A binder for this site has to cover exposed nonpolar side chains while also satisfying the charged and hydrogen-bonding groups scattered among them. The surface, made mostly of strands and loops, belongs to a surface-adhesin protein E-like domain-containing protein from Nitrospirota.

Target sequence: MLGNKPGLCLLVASLGMLHGVAWAEWMAIDAQFQSHPLQTAYIDPGTIRREGNLVVLSAVIDWKTMQGGRTPTRFYSTKMTKQFDCVEKRVRTLAATDYDHHMGTGEVIGGGVPASEGHWVTIAPGTLNQGLWETACRKG

Starting minibinder, 84 residues: MEELKKEFLEFLDSIDYSKEEKKEFYEVAFGEVEKIYNYYIKKGNLKEAKTAYKEFKEFIERMKEEYKKKGPYVNFTRAFTISF

Folding the sequences together gives this model.
Amino acid sequence: MLGNKPGLCLLVASLGMLHGVAWAEWMAIDAQFQSHPLQTAYIDPGTIRREGNLVVLSAVIDWKTMQGGRTPTRFYSTKMTKQFDCVEKRVRTLAATDYDHHMGTGEVIGGGVPASEGHWVTIAPGTLNQGLWETACRKG
Amino acid sequence: MEELKKEFLEFLDSIDYSKEEKKEFYEVAFGEVEKIYNYYIKKGNLKEAKTAYKEFKEFIERMKEEYKKKGPYVNFTRAFTISF
């Protein structure tokens, strides 16, 4: 009989915490890097992978207004896979997917990025990418 | 930057978007790159200023190509956010 009720409650709580793999745990980047009036940027810390100087992570742009131009391809968020160079302080986008609801939820509307290699770009102070880079490339 | 601004405004003039849409794209893209360029100039970092200039010029060329393919269905704000 030993501890089944307390252990069962703890197991339920532990299983609930494991749902993080099934649900992204979006963390807003530092407010000082939320530089665009039309969007809010978030990072999923659980997706951060480091290989030497390179870090890959998932980020989402949550648009404050509907996007999609003049067709029925409407979306409110764009989830991205970004790769950072922590030495040269550069970034490229490896994938981008548009969703019809906020925070990367709902149905996939579309996506697309430049060529498979992506284009490396400079990370400038005060930009969204610096906010992501700070999380990706920090020591400790 | 005056030369790049002129090139960008000429591109905006050549595409079939509303005044409001063009203003948004200008503020989001050129406005941001101009701030970055000026920041590096003030710091004396000419290398990074030139890099920002080059990266945005290349971006404009990619947007011209996208516009040729998709017409007025290109979402330029999304494209800039993904690229920069």

All structures and binding outcomes here were computed, and none was tested by experiment. Each step changed the best design so far, called the template.

## Step 1: Tyr40Asn

With Tyr40Asn, predicted affinity was neither gained nor lost. In binder helix 2, the tyrosine had only grazed target residues Thr122 to Pro125, and asparagine grazed Thr122 alone. The pose shifted and binder Tyr39 settled against target Ala124, perhaps compensating. The starting design remained the template.

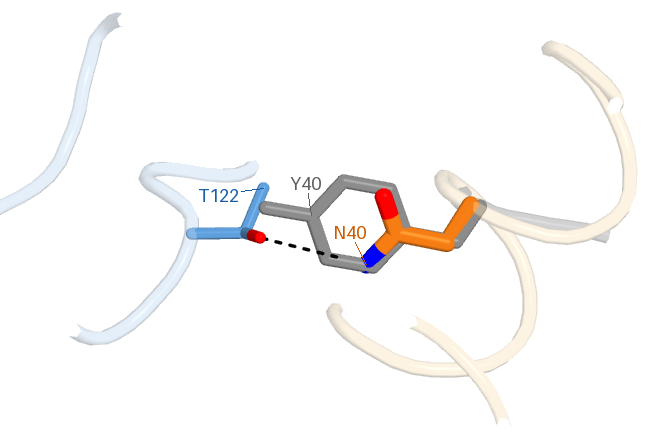
Tyr40Asn near target Thr122, with the old binder laid onto the new pose, the old side chain gray, the new one orange and the target blue. Throughout, dashed lines are the polar contacts of just the one model drawn; the text counts only contacts that most of the models share.

## Step 2: Tyr17Asn

The Tyr17Asn variant was predicted to bind far more tightly than the template. Both side chains at this binder loop position merely brushed target Arg70, so the contacts did not explain the gain. The variant became the template.

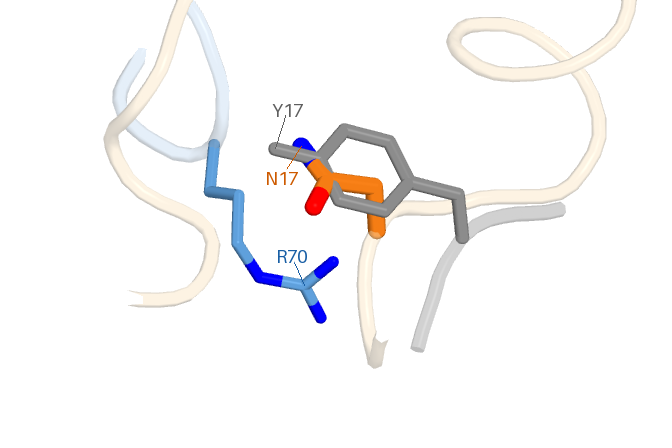
Tyr17Asn beside target Arg70.

## Step 3: Arg78Gln

Adding Arg78Gln was expected to make binding much weaker. From binder helix 4, arginine had lain against target Trp63 and Phe75 and formed a salt bridge with Asp98. Glutamine kept the aromatic contacts and hydrogen-bonded to target Thr78 and Asp98, but a neutral amide apparently could not replace the charge pair. Arg78 stayed.

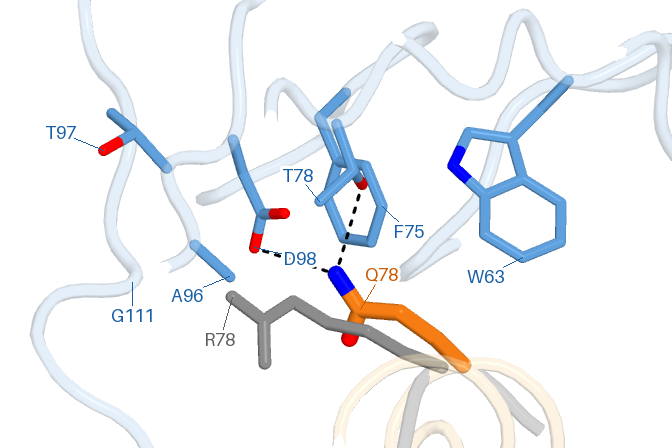
Arg78Gln among target Trp63, Phe75, Thr78 and Asp98.

## Step 4: Gly31Lys

Carrying Gly31Lys, the binder was modelled to bind like the template. Neither residue at this helix 2 position made lasting contact with the target, which probably left the added charge little to do. The change was not kept.

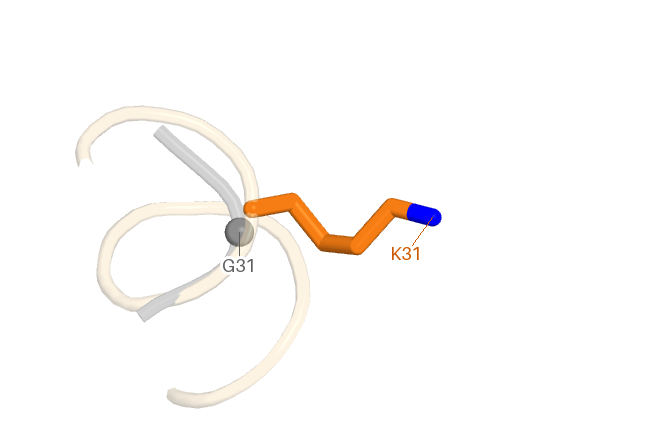
Gly31Lys, with no target residue close enough to be drawn.

## Step 5: Tyr73Phe

Against the template, Tyr73Phe came out equivalent in predicted binding. Removing the hydroxyl cost this binder loop residue its contact with target Thr71, suggesting that the contact contributed little. The template was unchanged.

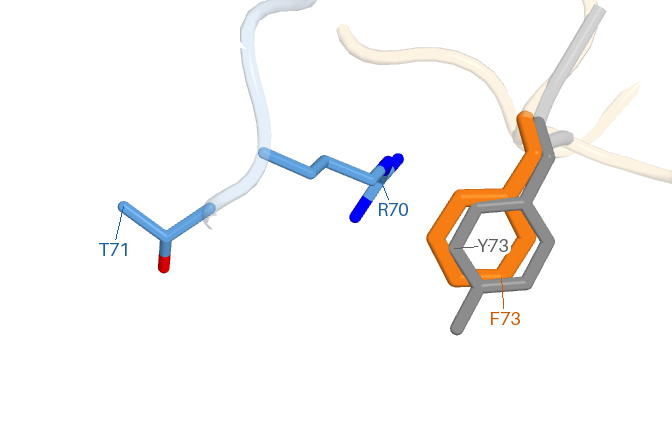
Tyr73Phe near target Arg70 and Thr71.

## Step 6: Arg78Met

With Arg78Met in place, computed binding fell sharply. No reliable pose emerged, so the new contacts could not be read. Methionine is long and flexible but cannot pair with target Asp98, and together with glutamine it pointed to a need for positive charge here. Arginine was retained.

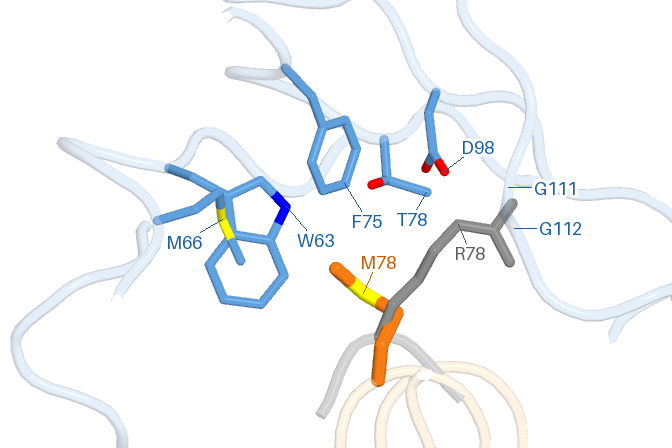
Arg78Met with target Trp63, Phe75 and Asp98.

## Step 7: Tyr40Met

As a result of Tyr40Met, predicted affinity dropped. In this template the tyrosine rested on target Pro125, which methionine scarcely reached. Elsewhere, binder Phe59 and Arg62 gained contacts around target Glu117, while binder Asn75 lost its hydrogen bond to target Gln67 and binder Arg78 left target Trp63. The cost may therefore have been spread across the interface, and the change was discarded.

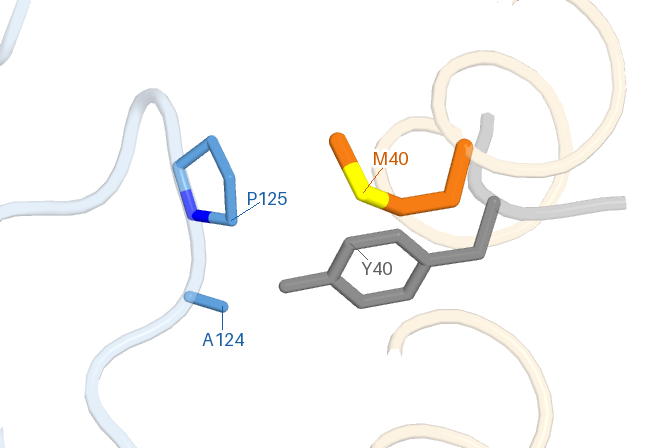
Tyr40Met beside target Ala124 and Pro125.

## Step 8: Thr81Ile

The Thr81Ile variant and the template were predicted to bind about equally. In binder helix 4, threonine had hydrogen-bonded to target Gln39 and touched Ile61 and Trp63. Isoleucine lost the bond but lay against all three and target His36, while binder Thr77 lost contact with target Trp63. Broader packing plausibly balanced the losses. Thr81 stayed.

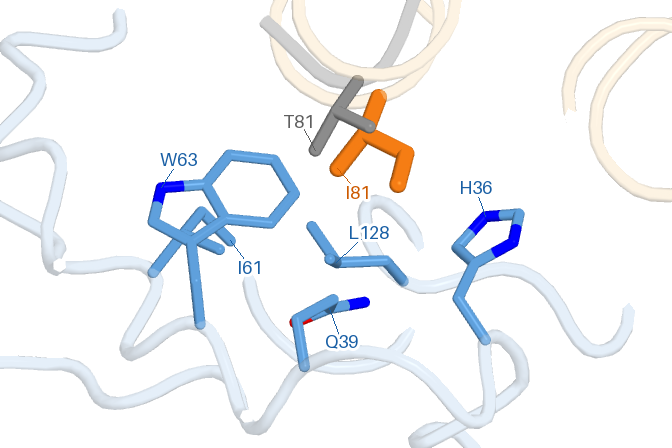
Thr81Ile among target His36, Gln39, Ile61 and Trp63.

## Step 9: Glu32Gln

Adding Glu32Gln was expected to tighten binding. The helix 2 glutamate had only skimmed target His36 and Thr127. Glutamine settled onto Thr127, and binder Phe84 gained contact with target Val121. An amide is cheaper to withdraw from water than a carboxylate, which may have allowed the closer fit. This variant, still carrying Asn17, became the template.

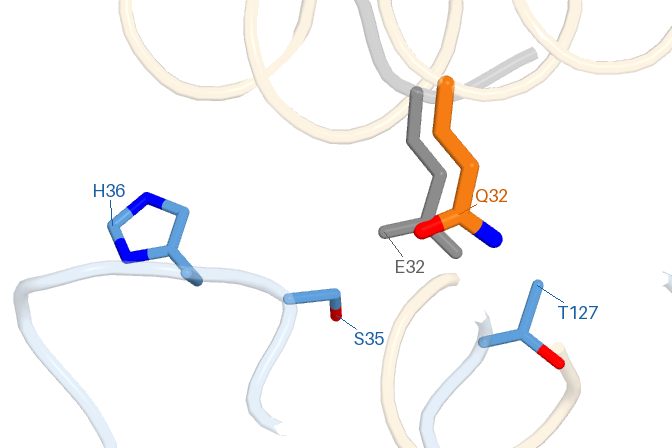
Glu32Gln near target Ser35, His36 and Thr127.

## Step 10: Tyr73Arg

Carrying Tyr73Arg, the binder matched the template in modelled binding. The loop tyrosine now leaned on target Arg70, whereas arginine found no steady partner. As with phenylalanine, giving up the contact seemed to cost little. The change was not adopted.

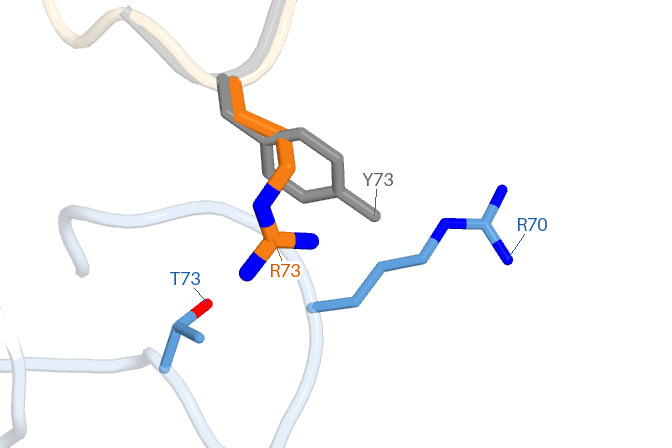
Tyr73Arg near target Arg70 and Thr73.

## Step 11: Glu55Asp

Compared with the template, Glu55Asp was far worse in predicted binding. From binder helix 3, glutamate had packed against target Val121 and Thr122 and hydrogen-bonded to both the backbone and side chain of Thr122. Aspartate kept only the Val121 contact and the backbone bond. With the same charge but one carbon fewer, it probably lacked the reach. Glu55 stayed.

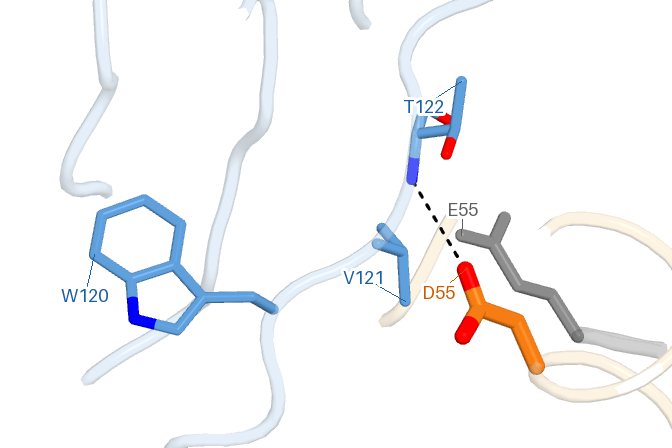
Glu55Asp beside target Trp120, Val121 and Thr122.

## Step 12: Tyr40Leu

With Tyr40Leu in place, predicted binding fell. Leucine still met target Pro125, but binder Gln32 and Phe84 parted from target Thr127 and Val121, and binder Ile82 exchanged packing on target Met80 for Thr93. The ring may have seated the binder better than leucine or methionine did, although asparagine had been tolerated on the starting template, in a shifted pose. Tyrosine was kept.

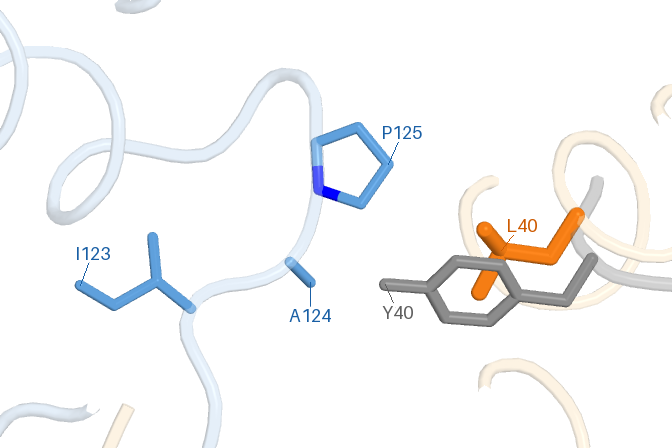
Tyr40Leu beside target Ile123, Ala124 and Pro125.

## Step 13: Tyr39Ser

Tyr39Ser resulted in a loss of computed affinity. This helix 2 tyrosine had also covered target Pro125, and aromatic rings generally pair well with proline. Serine seemed too small to reach it, and the contacts of binder Gln32 with target Thr127 and binder Phe84 with target Val121 also disappeared. The template stood.

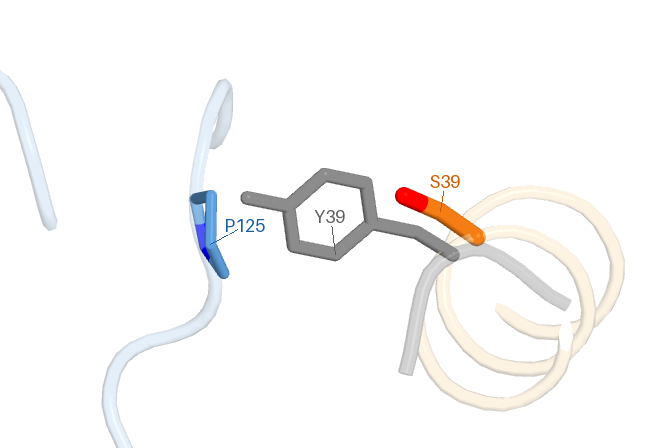
Tyr39Ser beside target Pro125.

## Step 14: Arg62Tyr

The Arg62Tyr variant was predicted to bind much more weakly than the template. In binder helix 3, arginine had rested against target His119. Tyrosine lay instead on target Pro114 and Ala115, and binder Gln32 left target Thr127. Either the lost charge or the stiffer shape could have been responsible. Arg62 stayed.

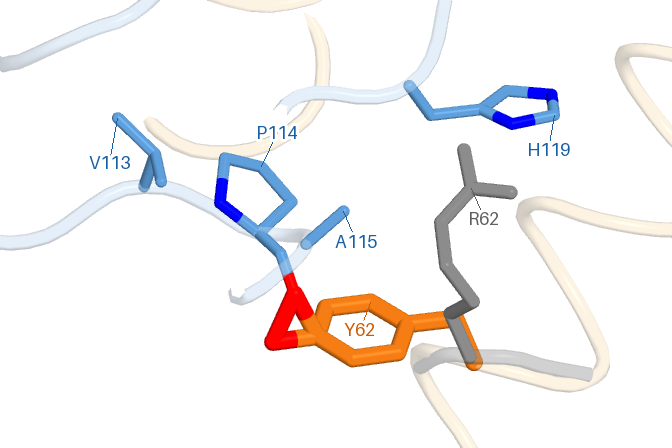
Arg62Tyr among target Pro114, Ala115 and His119.

## Step 15: Glu55Tyr

Adding Glu55Tyr was expected to weaken binding greatly. Tyrosine touched target His119 but gave up glutamate's hold on Val121 and Thr122, hydrogen bonds included, and binder Phe84 also left target Val121. Since both a shorter acid and a bulky ring fared badly, precise hydrogen-bond geometry probably mattered. Glutamate was retained.

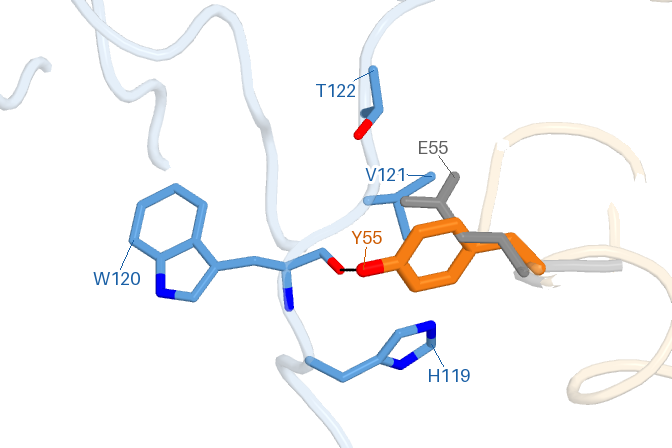
Glu55Tyr near target His119, Val121 and Thr122.

## Step 16: Thr77Val

Carrying Thr77Val, the binder was modelled to bind worse than the template. Swapping a hydroxyl for a methyl in helix 4 preserved the contact with target Trp63, though binder Phe84 lost target Val121. The local contacts did not explain the decline, and the change was dropped.

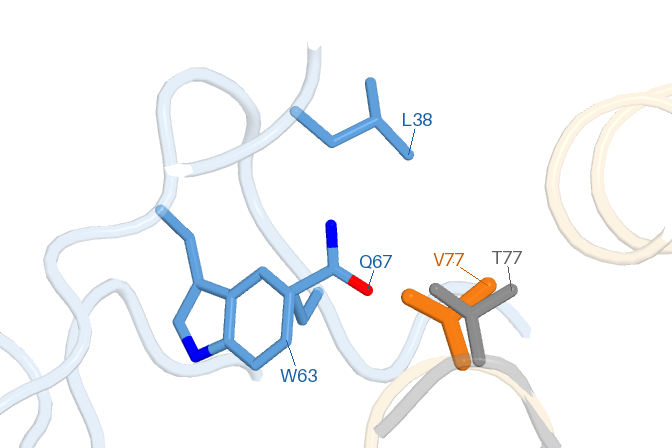
Thr77Val among target Leu38, Trp63 and Gln67.

## What the target favored

The best design was Tyr17Asn + Glu32Gln, predicted to bind far better than the start, with a confidently modelled interface.

Final sequence: MEELKKEFLEFLDSIDNSKEEKKEFYEVAFGQVEKIYNYYIKKGNLKEAKTAYKEFKEFIERMKEEYKKKGPYVNFTRAFTISF

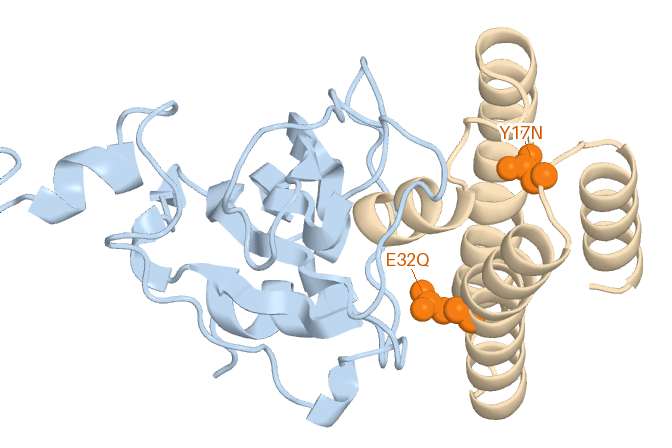
The whole final complex, with the target pale blue, the binder pale orange and the side chains changed by Tyr17Asn + Glu32Gln as orange spheres.

The predictions leaned most on three binder residues: a positive Arg78 paired with target Asp98, a Glu55 long enough to hydrogen-bond fully with target Thr122, and Arg62 against target His119. They also favored aromatic Tyr39 and Tyr40 over target Pro125, neutral Gln32 at target Thr127 and, for unclear reasons, binder Asn17 and Thr77. The backbone of binder residues 82 to 84 hydrogen-bonded to target Lys82, Thr93 and Asn129, although no change probed those positions.

Binder positions 31, 73 and 81 tolerated the substitutions tried. What the predictions disfavored was neutralizing Arg78, shortening Glu55, putting tyrosine at 55 or 62, or trading the rings at 39 and 40 for serine and aliphatic side chains, respectively.